Antibody Fv variants against the manganese transport regulator

The target was the manganese transport regulator from Bacillales: MVISANKEKYLIEIYSNQDNEGYTRVSDLAKSLQVSVPSVSKMAKKLKDEELIEFQRYKMIKLTEKGEEVCKHLLENRHVLVQFLRYIGVDEDKVENEVKSIENTFSRDVIHLIDRFLKNTSME

The starting Fv, numbered sequentially along each chain, was: VH: QVQLVQSGAEVKKPGASVKVSCKASGYTSTRAIVEWVRQAPRQGLEWMGEINMEDGTTRLNQKFKDRVTMTRDTSTSTVYMELSSLRSEDTAVYYCARRASAFVTYYWGQGTLVTVSS VL: DIVMTQTPLSLSVTPGQPASISCRSSQSLRNKVGLSSLYWYLHKPGQPPQLLIYEAFMRDSGVPDRFSGSGSGTDFTLKISRVEAEDVGVYYCMQRLQTPYTFGGGTKVEIK

Predicted starting complex, target first:
């Protein structure tokens, strides 16, 4: 695990709240995460220091190429886990909370094995 | 691997009904969703609805209202789509497609041409 | 119903050159888990439709990596980095967020 669960949560929300030009407002992110604007700015500084975003204080956030690649991998993993939860019969109205509860605890290798399991089962 | 084979082309008069079959071979699981998509001549693709192989429940495009019926026979791994009160604008190639449960569509039938003419 | 608008209606492309197809939805395709329920299909004459991209950017198994999808919310793009003769056909975007699932009008890609 290279990136903390809290940083991963922020990256996914930055990606999910992008406008048409790839920018995410700090205020929209604070609202989406239900945290204060200062908390968003503090985390944004950490993500900028890791070269995952471009950020100038009190401005819009934009994912770097590195940050976008990380977000895409996180979303691919979330997709696999959503499919798994549906496969084992989790009610649709519970899937969001369950995936967010587990997505940061499984290693990439475990998620890959779940993906292989699902693909083998769906073909047979 | 799964192979979907649809019934042959049909010619119908306006007001009649058509029943197109879609049989899966090589895979017999009842955890599949089978959906139907059609394409009228020189037009785009149109989703008609889907049927759950496990329990027979359907989700139908309301454009067709009560004209479309989807049924399945789990013992033969076959789905049927029946379209009634046919109109000339129902002339199209009808495709069935199968996906496991919550997954994307992986397998398609070869298509069935239905021609509605007087 | 969610309306899907594709542009352009057709492309004539020199082999080996890139192609780009745009798809816009009448409302956000983002679901509650943050994934965009947008799919790309290629429909070749005499064949059933073929899935290329699911969830806006995820390439289906066996699809060459010259195909890539991007976008979220309402604006989506399919790119072909180097068009080959086998890529000829009509490309459709499709939303699966809510029924009835709907397709874009299609983009015909031809080799110049």
């Amino acid at each position: 695990m290279v990136i903390s669960a809290n940083k991963e949560k922020y990256l996914i929300e930055i990606y999910s709240n992008q406008d048409n030009e790839g920018y995410t407002r700090v205020s929209d992110l604070a609202k989406s995460l239900q945290v204060s604007v200062p908390s968003v700015s503090k985390m944004a500084k950490k993500l900028k220091d890791e070269e995952l975003i471009e950020f100038q204080r009190y401005k819009m956030i934009k994912l770097t190429e590195k940050g976008e690649e990380v977000c895409k991998h996180l979303l691919e993993n979330r997709h696999v886990l959503v499919q798994f939860l549906r496969y084992i019969g989790v009610d649709e109205d519970k899937v969001e909370n369950e995936v967010k509860s587990i997505e940061n605890t499984f290693s990439r290798d475990v998620i890959h094995l779940i993906d292989r399991f699902l693909k083998n089962t769906s073909m047979e | 691997q799964v192979q979907l084979v649809q019934s042959g082309a049909e010619v119908k008069k306006p007001g009649a009904s058509v029943k197109v079959s879609c049989k899966a071979s090589g895979y017999t699981s009842t955890r599949a969703i089978v959906e139907w998509v059609r394409q009228a001549p020189r037009q785009g693709l149109e989703w008609m609805g889907e049927i759950n192989m496990e329990d027979g429940t359907t989700r139908l495009n309301q454009k067709f209202k009560d004209r479309v019926t989807m049924t399945r026979d789990t013992s033969t791994s076959t789905v049927y789509m029946e379209l009634s009160s046919l109109r000339s604008e129902d002339t199209a190639v009808y495709y069935c497609a199968r996906r496991a449960s919550a997954f994307v569509t992986y397998y398609w039938g070869q298509g069935t041409l239905v021609t509605v003419s007087s | 119903d969610i309306v899907m608008t594709q542009t352009p209606l057709s492309l004539s492309v020199t082999p080996g050159q890139p192609a780009s197809i745009s798809c816009r939805s009448s409302q956000s395709l983002r679901n509650k888990v943050g994934l965009s329920s947008l799919y790309w299909y290629l429909h070749k004459p005499g064949q059933p439709p073929q899935l290329l991209i699911y969830e806006a950017f995820m390439r289906d198994s066996g699809v060459p990596d010259r195909f890539s999808g991007s976008g979220s919310g309402t604006d989506f793009t399919l790119k072909i980095s180097r068009v080959e003769a086998e890529d000829v056909g009509v490309y459709y975007c499709m939303q699966r967020l809510q029924t009835p699932y709907t397709f874009g009008g299609g983009t015909k890609v031809e080799i110049k």

All structures and binding outcomes below were computed, and none was checked by experiment.

The first mutant, heavy A102->T + heavy F103->Y, was predicted to bind more strongly than the start and became the baseline. In CDR-H3, threonine lay against target Y87 and L118, whereas alanine had met R86. Tyrosine kept the phenylalanine's contact with target S122 but exchanged Q83 and L118 for K119, and light F57 gained target Y15. Neither edit could be credited alone.

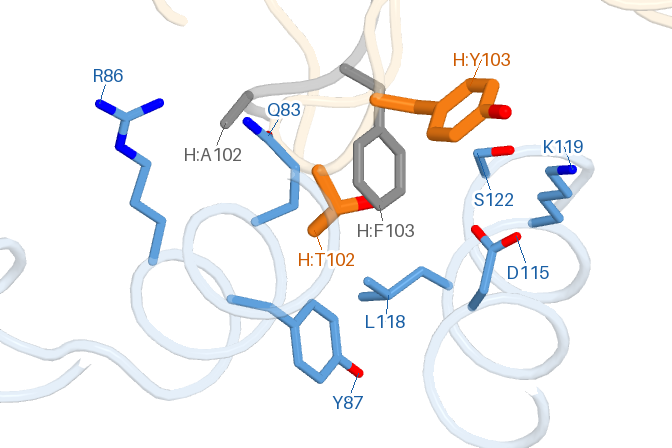
Heavy A102->T + heavy F103->Y near target R86, Y87, L118 and S122, with old side chains gray, new ones orange and target residues blue. Each close-up shows one of several predicted models, with close polar atoms joined by dashes; a bond that most other predictions lack is treated as absent in the text.

The computed outcome of light G34->A + light F57->S was a large loss of binding. The glycine backbone had hydrogen-bonded to target S16, and the phenylalanine had covered target Y15, K72, L75 and E76. The mutant could not be placed reliably, but removing such a broad ring contact was a plausible cause.

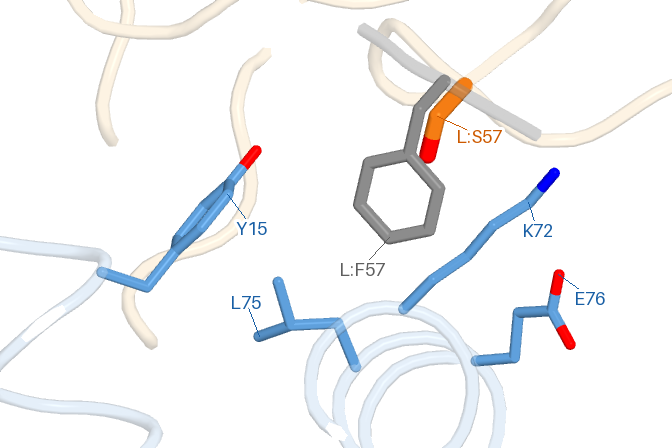
Light F57->S beside target Y15, K72, L75 and E76.

For heavy R31->K + light V33->Y + light M58->L, predicted affinity showed no real departure from the baseline, which was retained. Lysine lost the arginine's hydrogen bond to the target Y87 backbone. Tyrosine preserved the backbone bond to target R78 and reached V95, while leucine held target E76 and H79 but not L75. Elsewhere, light G34 lost its bond to target S16 and light T74 gained one to target N20, so gains and losses may have cancelled.

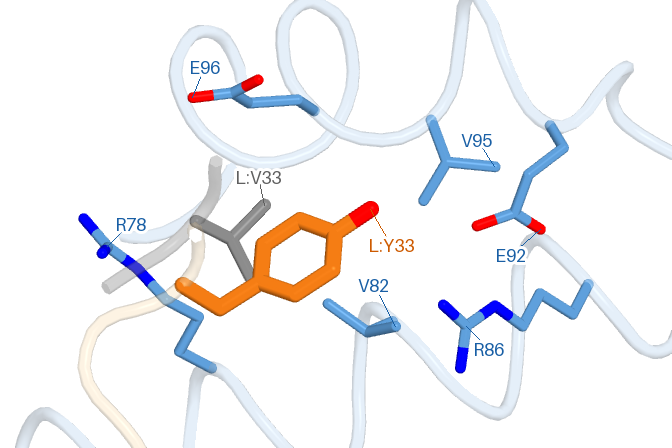
Light V33->Y among target R78, V82, V95 and E96.

When heavy Y103->S + light V33->H was modelled, it appeared to leave binding unaffected, and it was not carried forward. Serine only grazed target Q83 and S122, giving up the tyrosine's packing. Histidine kept the backbone bond to target R78 and, like valine, rested on V82 and E96. Its added contact with target V95, and a new bond from light K32 to the target E92 backbone, may have compensated.

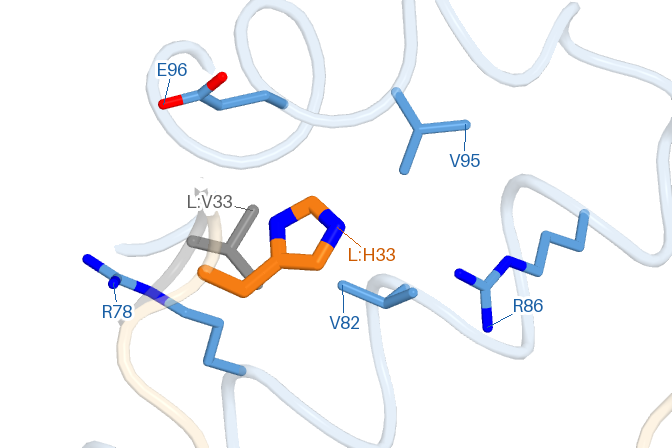
Light V33->H with target R78, V82, V95 and E96.

Light L35->F + light F57->Y seemed to diminish predicted affinity sharply. Leucine had sat against target L75 and H79, and phenylalanine had also touched L75. Both replacements were larger, which suggested crowding along this target helix, although there was no dependable complex in which to check.

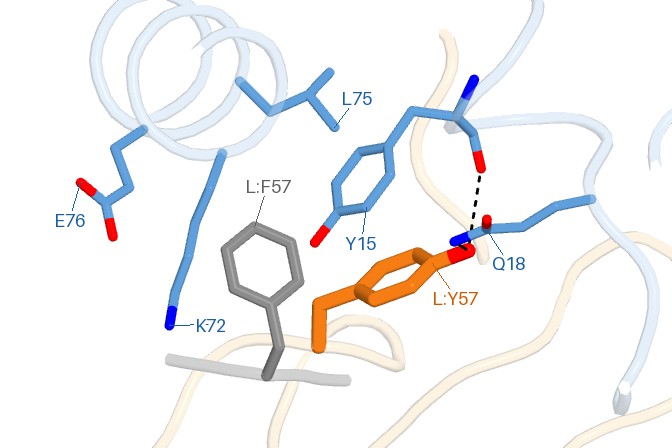
Light F57->Y near target Y15, K72, L75 and E76.

According to the prediction, heavy S29->N + heavy Y103->E + light E55->Y would make little difference to binding, so the baseline stood. Asparagine lost a marginal contact with target E124, glutamate kept target S122 but not K119, and the light-chain tyrosine took over the packing against target H79. Heavy T102 gained a backbone bond to target Q83, perhaps offsetting contacts lost by light G34 and light Y54.

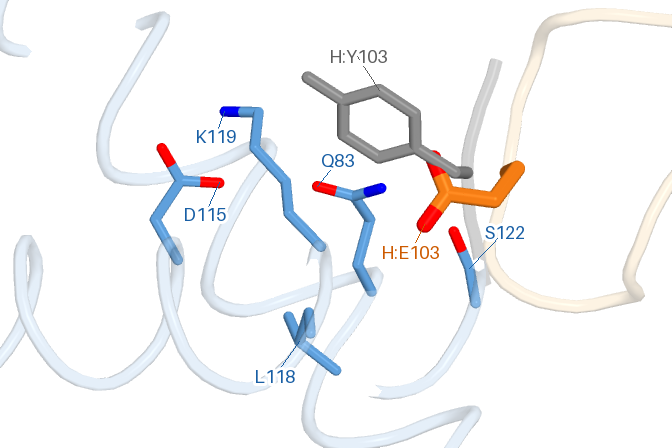
Heavy Y103->E beside target Q83, L118, K119 and S122.

The predicted result of heavy R31->L + light K32->Y + light M58->R was a severe loss of binding, with no credible bound arrangement. Leucine could not supply the arginine's side-chain bond to target Y87, although lysine had lost it earlier without net harm. Light K32 had only brushed target E96 and K100. Methionine had lain across target L75, E76 and H79, where a charged arginine may have fitted poorly.

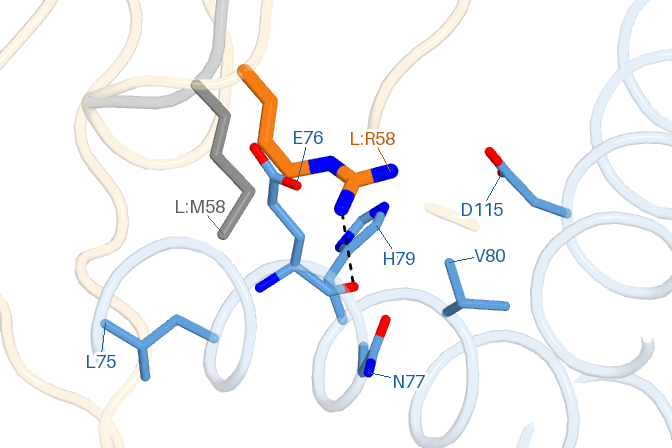
Light M58->R facing target L75, E76 and H79.

For heavy T102->A + heavy Y103->F + light G34->D, computed affinity improved, and this mutant became the baseline. Aspartate gave up the glycine's backbone bond to target S16 but packed against I12 and formed salt bridges with R78 and K100, apparently outweighing the like charge of nearby target E13. Alanine bonded through its backbone to target Q83, and phenylalanine met target Y87, L118 and S122. Because the heavy edits restored the starting residues, the advantage over the start belonged to light G34->D.

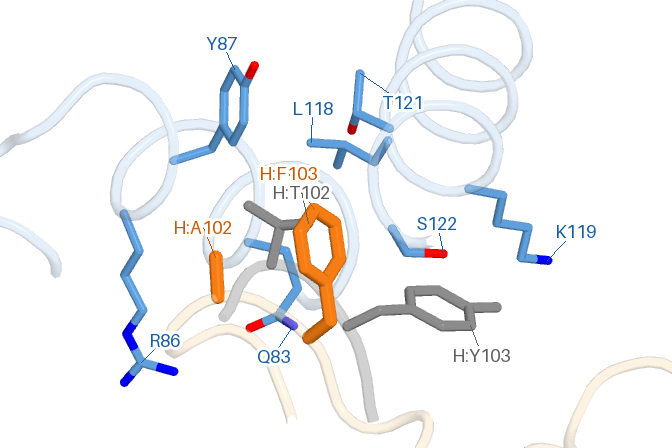
Heavy T102->A + heavy Y103->F among target Q83, R86, Y87, L118 and S122.

Modelling heavy R31->K + heavy Y107->V indicated greatly impaired binding. Arginine and tyrosine had hydrogen-bonded to the target backbone at Y87 and S122, respectively. Valine has no hydroxyl for such a bond, and the lysine had been tolerated in another combination, so suspicion fell on heavy Y107->V. The mutant's placement was too uncertain to confirm this.

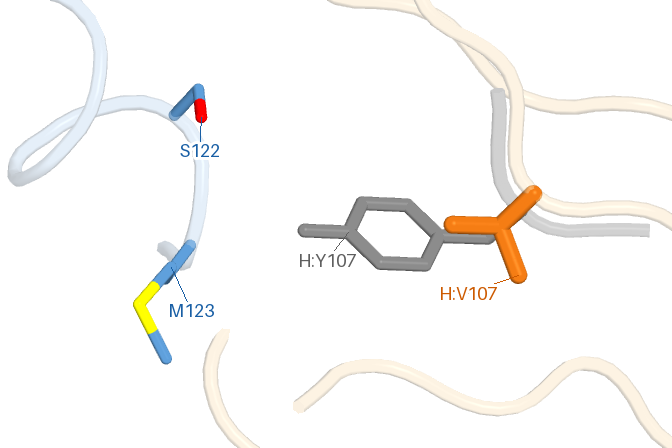
Heavy Y107->V, drawn in the baseline's pose, beside target S122 and M123.

Heavy Y27->H + light L35->N seemed to reduce computed affinity steeply and yielded no trustworthy complex. Tyrosine had rested on target E124, and leucine on target L75 and H79. A polar asparagine would probably suit that partly hydrophobic patch less well, though its effect was not isolated.

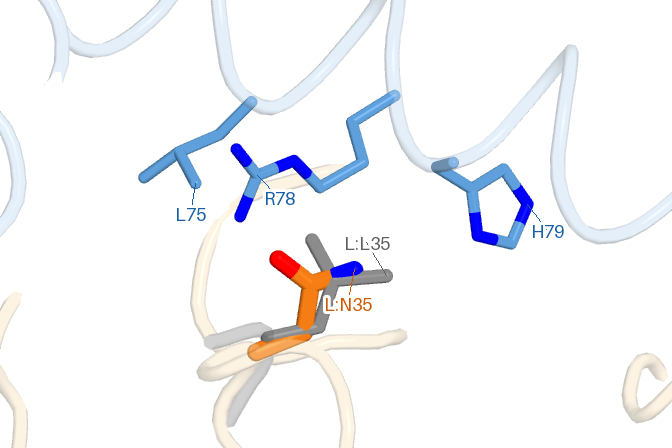
Light L35->N, drawn in the baseline's pose, near target L75, R78 and H79.

On the next prediction, light V33->I + light M58->Y would make binding much weaker. Valine had touched target V82 and E96, and methionine target E76 and H79. The new contacts could not be established. Since light position 33 had accepted larger rings in earlier mutants, the bulky tyrosine at light 58 was the likelier obstacle.

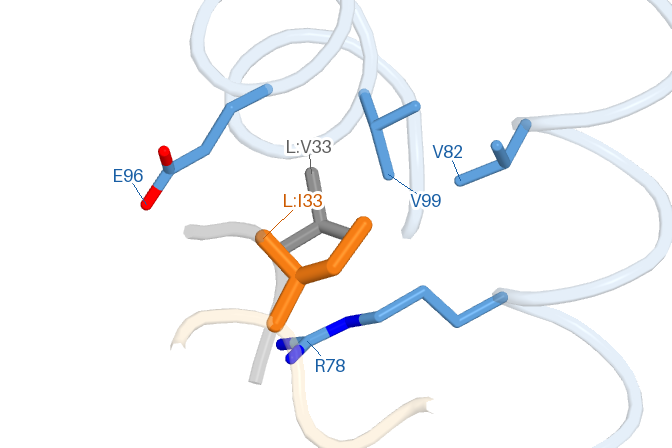
Light V33->I among target R78, V82, E96 and V99.

The modelled outcome of heavy T28->I + light E55->A was a major loss of binding, leaving the Fv without a settled position. Threonine had scarcely reached target E124, whereas glutamate had lain against target H79. Tyrosine had earlier preserved that histidine contact, so alanine may simply have been too short.

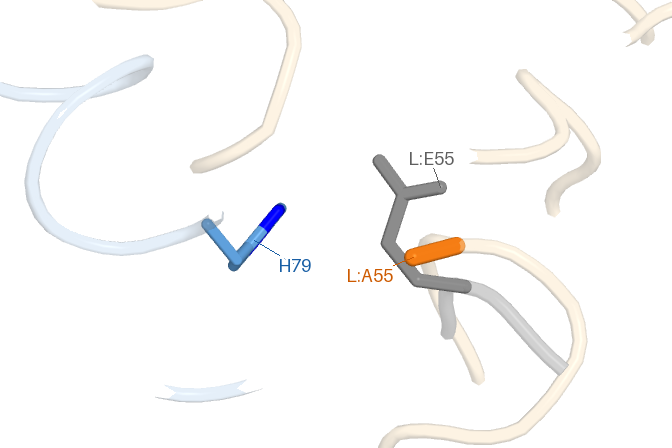
Light E55->A beside target H79.

Predicted affinity for heavy A100->R + light E55->D rose above the baseline, and both edits were carried forward. Alanine had made no consistent contact, but the longer arginine lay along target T121 and hydrogen-bonded to its backbone. Aspartate replaced the glutamate's packing against target H79 with a hydrogen bond, perhaps because its shorter side chain positioned the carboxylate better. Either edit could have driven the gain, which came even though light D34 lost its salt bridge to target K100.

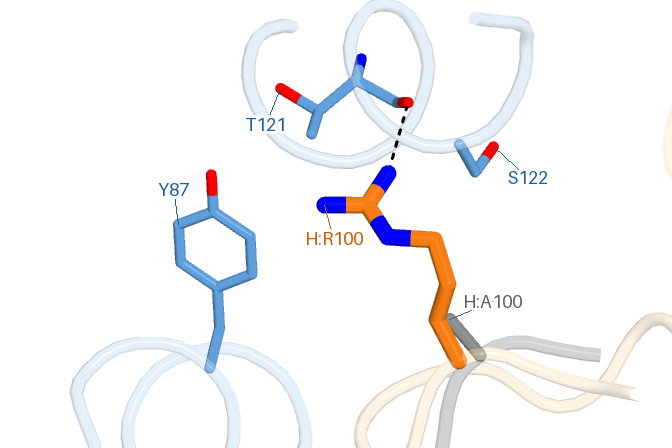
Heavy A100->R near target Y87, T121 and S122.

As modelled, heavy A102->W + light V33->R + light D55->N appeared to impair binding severely, and no reliable structure emerged. Alanine had fitted against target R86 and Y87, where tryptophan may have lacked room. Valine had bonded through its backbone to target R78, which could repel an arginine, and asparagine removed the charge from the group bonded to target H79. These possible causes could not be separated.

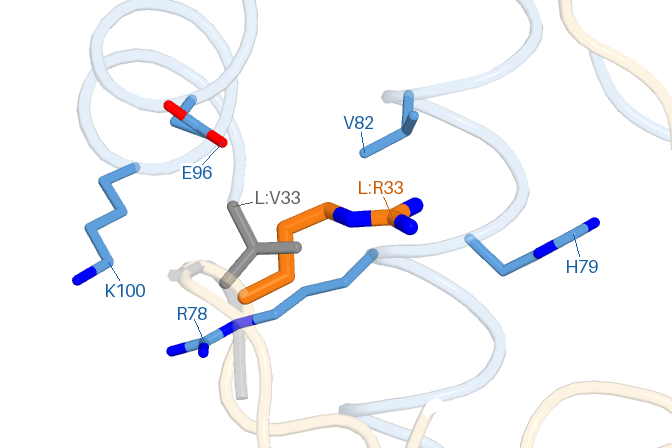
Light V33->R, drawn in the baseline's pose, among target R78, V82, E96 and K100.

Heavy Y27->R + heavy F103->N seemed to diminish predicted affinity and was set aside. Arginine made fuller contact with target E124 than tyrosine had. Asparagine formed a backbone bond to target Q83 but surrendered the ring's packing against Y87, L118 and S122, while heavy R31 and heavy A102 lost bonds to target R86 and Q83. The missing ring may have contributed, although serine and glutamate had been tolerated here in mutants of an earlier baseline.

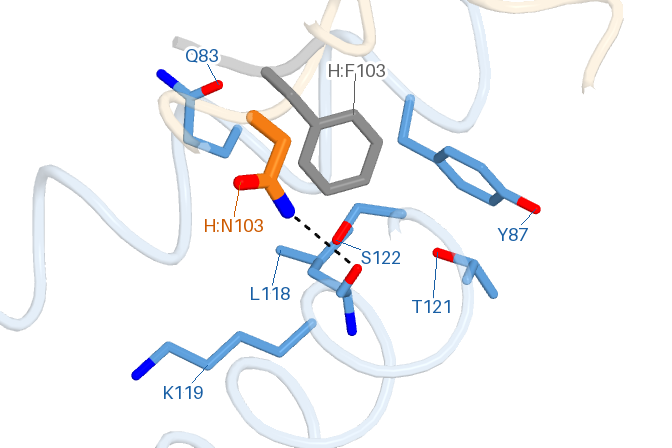
Heavy F103->N beside target Q83, Y87, L118 and S122.

The best design overall, predicted to bind far better than the start, carried heavy A100->R + light G34->D + light E55->D: VH: QVQLVQSGAEVKKPGASVKVSCKASGYTSTRAIVEWVRQAPRQGLEWMGEINMEDGTTRLNQKFKDRVTMTRDTSTSTVYMELSSLRSEDTAVYYCARRRSAFVTYYWGQGTLVTVSS VL: DIVMTQTPLSLSVTPGQPASISCRSSQSLRNKVDLSSLYWYLHKPGQPPQLLIYDAFMRDSGVPDRFSGSGSGTDFTLKISRVEAEDVGVYYCMQRLQTPYTFGGGTKVEIK

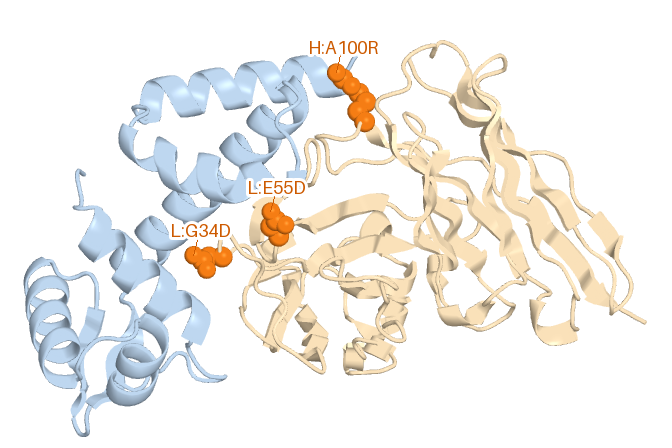
The final complex, with the target pale blue, the binder pale orange and side chains that differ from the start as orange spheres.

Taken together, the predictions favored a light chain that covered the target helix around L75 and H79 with nonpolar side chains: leucine at 35, phenylalanine at 57 and methionine, or possibly leucine, at 58. Alongside these, they favored aspartate at light 34 to pair with target R78, the only gain traceable to a single edit, and aspartate at light 55 to bond with target H79. Light 33 bonded through its backbone and accepted several side chains. In the heavy chain, they favored long hydrogen-bond donors at 31, 100 and 107 to reach the target backbone around Y87, T121 and S122, a small residue at 102 and, less strictly, phenylalanine at 103.

The predictions argued against added bulk or polarity at light 35, 57 and 58, alanine at light 55 and valine at heavy 107. Each of these warnings remained an inference, because the edits behind it were always accompanied by others.